# Binder substitutions against an ACT domain-containing protein

The target was an ACT domain-containing protein from Rhizobium ruizarguesonis.

Target sequence: MVGVILKRQHGEYAIAQLPVLSPIPSWCDGDGFVSVSRGADELSVICLKNRVPARVTSEGDWACFKLEGPISPNESGSIHSIVGQVAENGIEVFVVSTFGGEYIFVRNRDAAASIDCLMAAGHHVT

Starting minibinder sequence: MSLDELRANALRVARRFAEEGGAPLEAEVRVNPLARTATVEGRVGDLRLTVTATDNNTTLRVVR

The predicted pose of the binder on its target:
């Protein structure tokens, strides 16, 4: 198993749900990670929780970790092994993979436990 | 990205997760041409996973 470096991102995140044919809301743009996905039944928006209007259906409080790379530069880290270790400990986890990186989300209440199990597995969390 | 590539990406993520977990993948795949999404719903051991691939990103969600 290859250890990786994860960096905890500032702030709490929410996943907002809008009708599938909604225009992309301007309120989601700003600092931090922003993800907009049009699925089968919804427009899903991930952004800092404080930007989501109160009237919009959303689920927070998500802590965000960005994958920075493997601890050893000669090895490839695997986001899938990271997710498996967190999930095996009974923690719900999701990952958004973009062309430029991976972002891992756990419930904020599970962030400390997630860090503990990741460090015990040989990963570094900054 | 073609719809076939979206489907392949979602399956690739799910299969890689299963390979690293050391257990077989049991999965179903759906492609929504209008939304341009591919979704894999699956199970690896005691874990349930959902992979959604779009032109912009791929999301992997896992619960016990």
């Amino acid at each position: 198993m290859v250890g990786v470096i994860l960096k905890r991102q500032h702030g709490e995140y929410a996943i907002a749900q809008l009708p599938v044919l909604s225009p992309i809301p301007s309120w989601c743009d700003g600092d931090g990670f922003v993800s907009v996905s049009r699925g089968a039944d919804e427009l899903s928006v991930i952004c800092l929780k404080n930007r989501v209007p109160a009237r919009v259906t959303s689920e927070g409080d998500w802590a965000c970790f960005k994958l920075e790379g493997p601890i050893s530069p000669n090895e490839s880290g695997s986001i899938h092994s990271i997710v498996g270790q967190v999930a095996e400990n009974g923690i719900e986890v999701f990952v958004v993979s973009t062309f430029g990186g991976e972002y891992i989300f756990v419930r904020n209440r599970d962030a400390a436990a997630s860090i503990d199990c990741l460090m015990a597995a040989g990963h570094h969390v900054t | 990205m073609s719809l076939d590539e979206l489907r392949a990406n979602a399956l690739r993520v799910a299969r890689r997760f299963a390979e690293e977990g050391g257990a077989p993948l049991e999965a179903e795949v759906r492609v929504n041409p209008l939304a341009r999404t591919a979704t894999v719903e699956g199970r690896v051991g005691d874990l349930r996973l959902t992979v959604t691939a779009t032109d912009n990103n791929t999301t992997l969600r896992v619960v016990r």

Every structure and every change in binding described here was predicted by computation, and none was measured.

## 1. T52L

The first variant carried T52L, in the binder's third strand, and predicted affinity stayed about level. Neither threonine nor leucine made steady contact with the target, so the added hydrophobic surface apparently had nothing to bind. The starting sequence remained the working design.

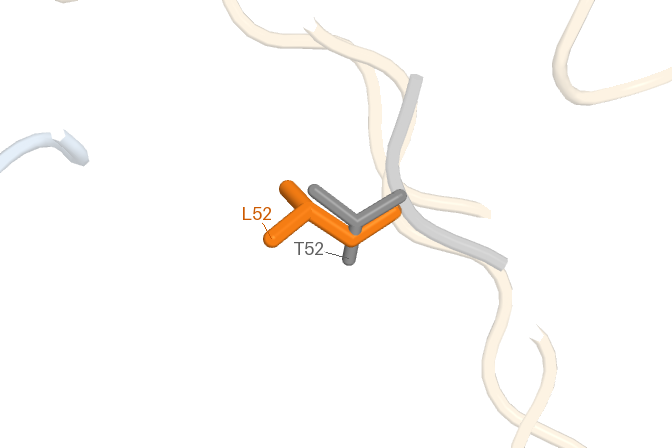
Binder substitution T52L, with the old side chain gray and the new one orange; target residues, blue in close-ups, are too distant to appear here. Here and below, any dashes link polar atoms that lie close in one sampled model; some don't hold up in repeat predictions, and the text doesn't count them.

## 2. R64P

With R64P, at the binder's C-terminus, predicted affinity rose. Arginine had hydrogen-bonded to the backbone of target E88, whereas proline rested against target G90, I91 and E92. Binder L47 also lost its contact with target E88.

A compact, rigid ring may have suited this target loop better than a flexible arginine, whose hydrogen bond had to compete with water. The R64P variant became the working design.

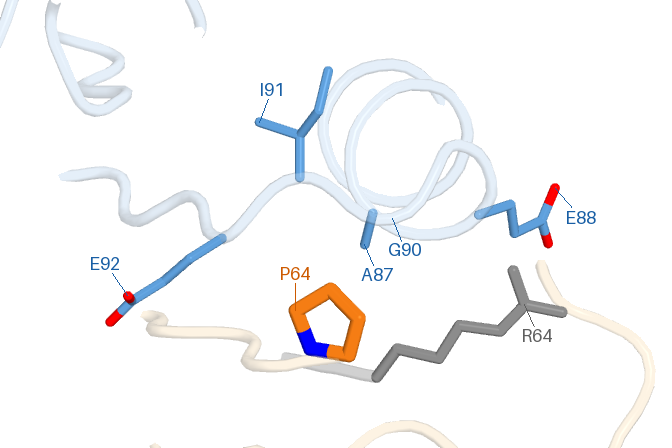
Binder substitution R64P beside target A87, E88, G90, I91 and E92.

## 3. R16Y and T37W

Combining R16Y with T37W made the binder far less likely to bind, by the model. In the working design, R16 in the first helix lay against target H80, and T37 in the second strand grazed target R38 and G39.

The variant could not be placed reliably on the target, leaving no new contacts to read. Tryptophan may have been too bulky beside the target loop, although losing the arginine could also have mattered. Neither substitution was kept.

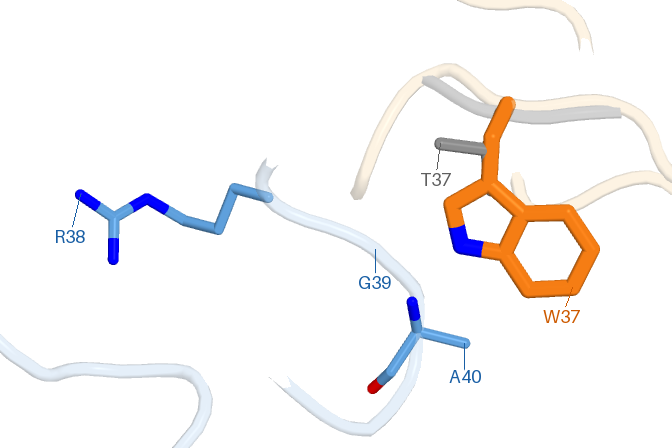
Binder substitution T37W with target R38, G39 and A40.

## 4. N32W and T37H

Predicted affinity fell when N32W and T37H were made together. Binder position 32, in the first strand, touched target A40 as either asparagine or tryptophan. Binder H37 pressed against target G39 and A40, where threonine had only brushed R38 and G39.

Closer contact therefore did not mean a better interface. Two larger rings may have crowded the same target loop, but their effects could not be separated, and both were dropped.

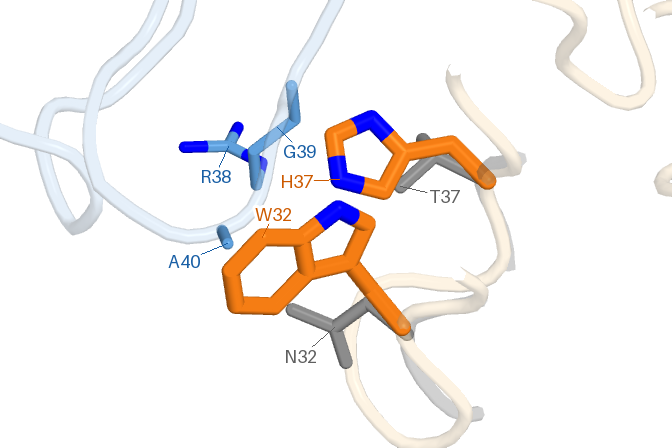
Binder substitutions T37H and N32W near target R38, G39 and A40.

## 5. N56V

The loop substitution N56V left the binder about as likely to bind, by the model. Asparagine had skimmed target S97 and T98, and valine did the same while just reaching F99. Next door, binder N57 gained contact with target T98 but lost its hydrogen bond to target S37. These small shifts may have cancelled out, and the working design was unchanged.

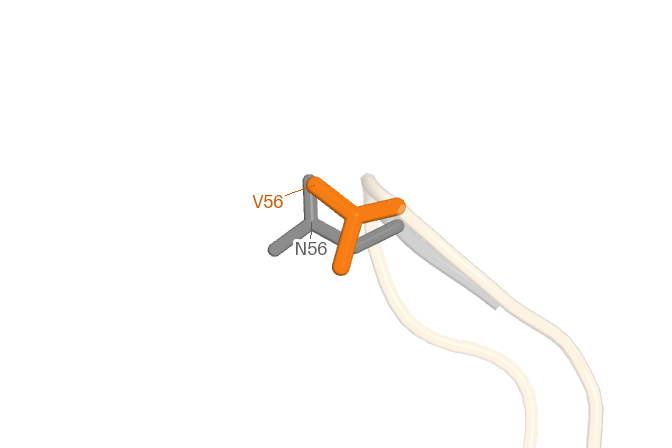
Binder substitution N56V, with no target residue near enough to be drawn.

## 6. T58V and T59F

Together, T58V and T59F in the binder's fourth strand lowered predicted affinity. Position 58 kept its hydrogen bond to target S97, a link between backbones that does not directly involve the side chain. Binder T59 had lightly touched target F94, V95 and V96, while phenylalanine lay against target S37, I46 and V96.

The added packing did not explain the decline. Strain from fitting the ring, or the loss of the threonine hydroxyls, may have contributed. The working design kept both threonines.

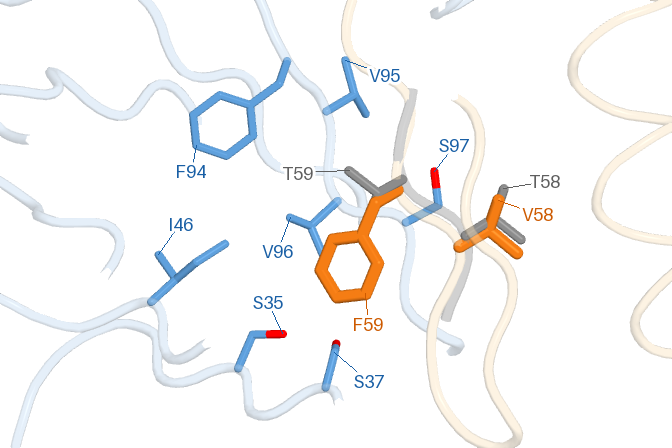
Binder substitutions T59F and T58V with target S35, S37, I46 and F94 through S97.

## 7. R61F and V62I

The next variant paired R61F with V62I, and predicted affinity fell sharply. Binder R61 had formed salt bridges with target E59 and E92 and leaned on target W62 and F94, despite the nearby positive charge of target R107. Binder V62 had nestled against target V83 and A87 while its backbone hydrogen-bonded to that of target V93.

No dependable arrangement emerged for the variant. Phenylalanine cannot form salt bridges, and isoleucine may have overfilled the space that valine occupied. Either could have been responsible, and both were discarded.

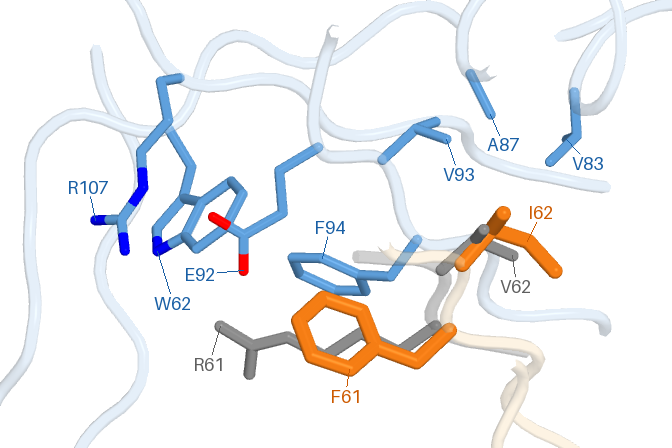
Binder substitutions R61F and V62I among target W62, V83, A87, E92, V93, F94 and R107.

## 8. L47V and R61K

With L47V and R61K, the binder was much less likely to bind, by the model. Its position on the target became uncertain, so only the earlier contacts offered clues. Binder L47 had reached target A87 from the third strand, and valine may have been too short to do so.

Lysine preserved the charge at binder position 61, but it lacks arginine's flat guanidinium group, which can share hydrogen bonds among carboxylates and lie against aromatic rings. Substitutions that look conservative can still remove useful geometry. This pair was not retained.

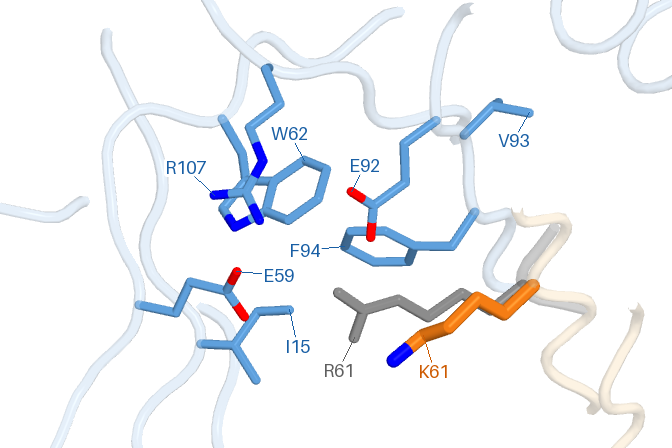
Binder substitution R61K with target residues including E59, W62, E92, F94 and R107.

## 9. E20N and V63K

Predicted affinity hardly moved with E20N and V63K. Binder E20, in the first helix, had hydrogen-bonded to target S78 and the backbone of S81, while touching H80 and S81. The shorter asparagine kept only contact with S81.

Binder K63 lay against target E92 as valine had, without forming a salt bridge. The E20 hydrogen bonds may have been worth little, or the lysine's charge may have offset their loss. The working design stayed as it was.

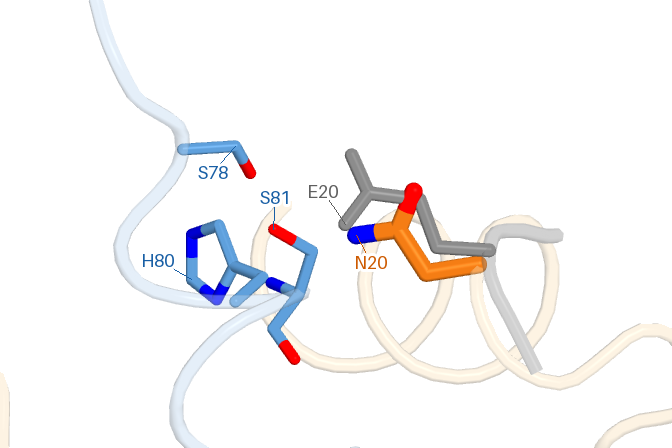
Binder substitution E20N beside target S78, H80 and S81.

## 10. V13T and R61L

Introducing V13T and R61L made binding less likely, by the model. Binder position 13 stayed in marginal contact with target H80. Leucine at binder position 61 still met target F94, but the salt bridges to target E59 and E92 were gone, as was the contact with W62.

Those losses were the likelier explanation, and they seemed to outweigh any relief of repulsion from target R107. Still, each replacement of R61 had come with a second substitution, so its importance remained an inference. Neither change was carried forward.

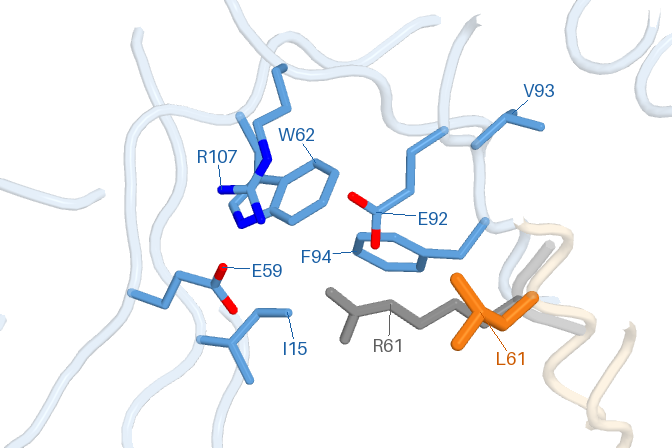
Binder substitution R61L among target residues including E59, W62, E92, F94 and R107.

## 11. V13Y and V63Y

Two tyrosines, V13Y and V63Y, left predicted affinity essentially unchanged. Where binder V13 had scarcely reached target H80, Y13 lay against H80 and S97, hydrogen-bonding to S97 and making a backbone hydrogen bond with H80. Binder Y63 simply kept the contact with target E92.

The new contacts brought no evident gain, perhaps because removing water from polar groups cost as much as the bonds returned. Both valines stayed in the working design.

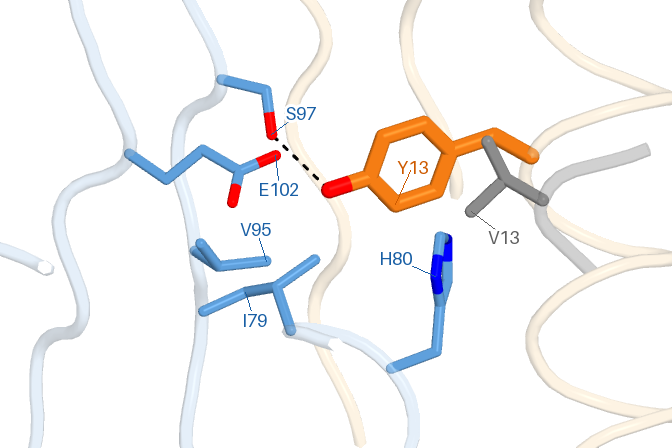
Binder substitution V13Y with target I79, H80, V95, S97 and E102.

## 12. A35L and T59D

The combination of A35L and T59D sent predicted affinity steeply down. Binder A35, in a loop, had sat against target G39, and binder T59 had bordered target F94, V95 and V96.

The model gave no trustworthy complex for this variant. Leucine may have needed more room than the target loop allowed. Aspartate, which favors strands less than threonine does, would also have put a charge beside hydrophobic residues. The pair was set aside.

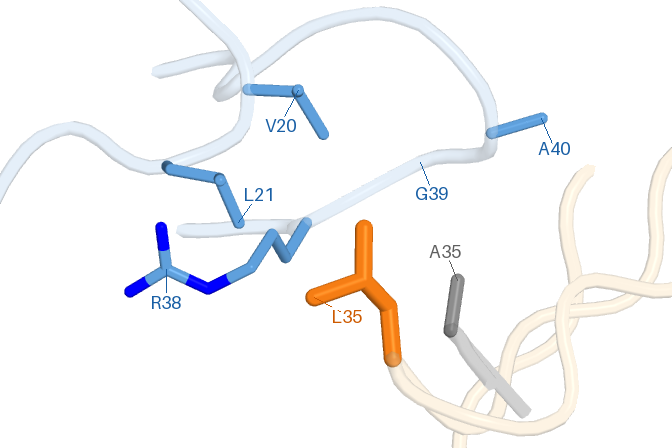
Binder substitution A35L near target V20, L21, R38, G39 and A40.

## 13. L47E and N57D

A variant bearing L47E and N57D was far less likely to bind, by the model. Binder L47 had contacted target A87, while binder N57 had hydrogen-bonded to target S37 and rested on V96.

Without a reliable placement, the explanation was tentative. Glutamate put a charge where there had been a nonpolar contact, and aspartate removed the amide's hydrogen-bond donor while adding another charge that would be costly to bury. Neither entered the working design.

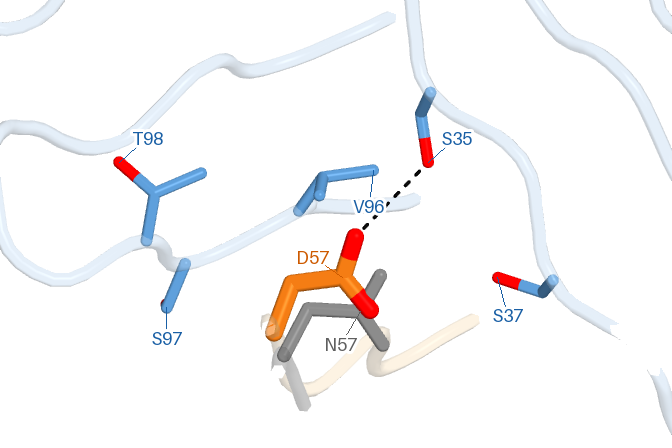
Binder substitution N57D with target S35, S37, V96, S97 and T98.

## 14. L60K and P64N

After L60K and P64N, predicted affinity fell a long way. Binder L60 had fitted against target V83 and V95, with a backbone hydrogen bond to V95, and binder P64 had covered target G90, I91 and E92.

How the variant would sit was unresolved. Lysine probably fared poorly between the valines, and asparagine gave up the proline ring that had helped in variant 2, but the share due to each was unknown. Both were rejected.

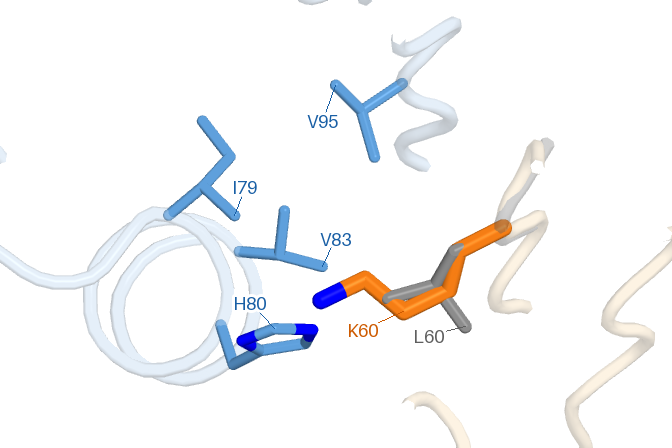
Binder substitution L60K, with the variant overlaid on the earlier design's pose, beside target I79, H80, V83 and V95.

## 15. T37S and T52L

When T37S was combined with T52L, predicted affinity rose greatly. Binder T37 had only grazed target R38 and G39, but serine hydrogen-bonded to the backbone of both and settled against G39. Binder L52 now reached target G39 too, and binder A35 gained contact with target R38.

T52L alone had made little difference in the starting design. Removing threonine's methyl group at position 37 may have let the target loop approach and meet the leucine, although T37S was never tested alone. Both substitutions joined R64P in the working design.

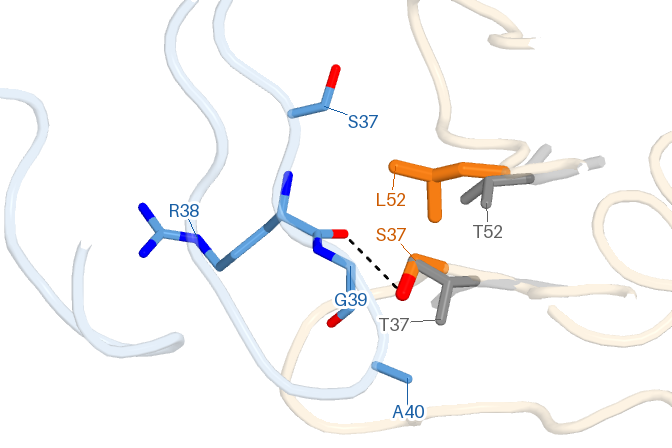
Binder substitutions T37S and T52L beside the target's S37, R38, G39 and A40.

## 16. N32S and D46R

Adding N32S and D46R made the binder more likely to bind, by the model. In the working design, N32 had hydrogen-bonded to the backbone of target A40. Serine touched A40 without that bond, and binder A35 gained contact with target G39. Binder position 46, in a loop, had no steady target contact before or after.

A smaller residue at position 32 may have eased the fit, or the charge reversal may have acted at a distance. The contacts did not settle which, and both substitutions were kept.

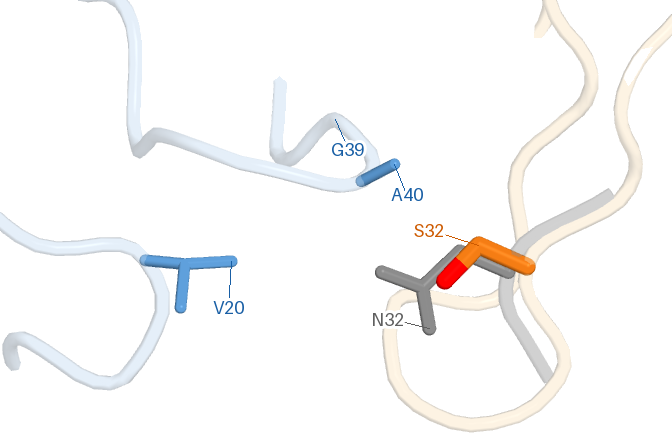
Binder substitution N32S with target V20, G39 and A40.

## The resulting design and what this target wants

The best design overall was variant 16, which carried N32S, T37S, D46R, T52L and R64P. Its predicted affinity was far above that of the starting design, and its interface was modelled with confidence.

Final sequence: MSLDELRANALRVARRFAEEGGAPLEAEVRVSPLARSATVEGRVGRLRLTVLATDNNTTLRVVP

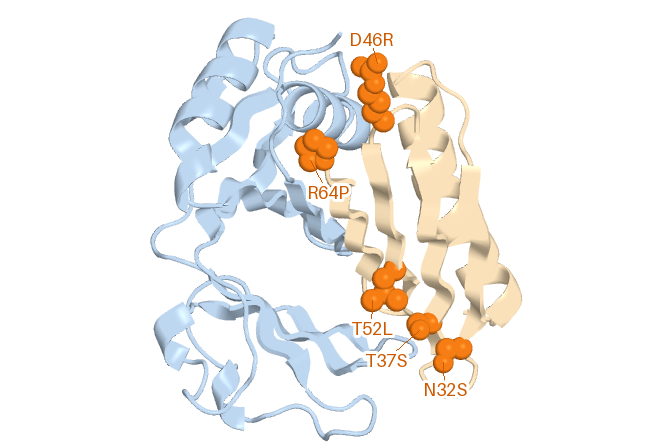
The whole final complex, with the target pale blue, the binder pale orange and the side chains that differ from the start as orange spheres.

The predictions favored a binder whose fourth strand paired with the target, through backbone hydrogen bonds from T58, L60 and V62 to target S97, V95 and V93. Along that stretch, the preferred side chains were a neutral amide at 57, aliphatic groups at 60 and 62, arginine at 61 for target E59 and E92, and proline at 64. Binder R16, F17, E20 and L47 covered the target helix and its adjoining loop.

Around target R38, G39 and A40, the predictions favored small binder residues, with serine at 32 and 37 and alanine at 35, supported by leucine at 52. Nearby, binder R30 formed a salt bridge with target D41, and binder L34 met target L21. Binder positions 13, 20, 56 and 63 accepted some changes without clear benefit.

The patterns to avoid, inferred from paired substitutions, were bulky side chains at binder positions 32, 35 and 37, replacement of R61, a large ring at 59, and new charges at 47, 57, 59 or 60, where the binder faced largely nonpolar target surface.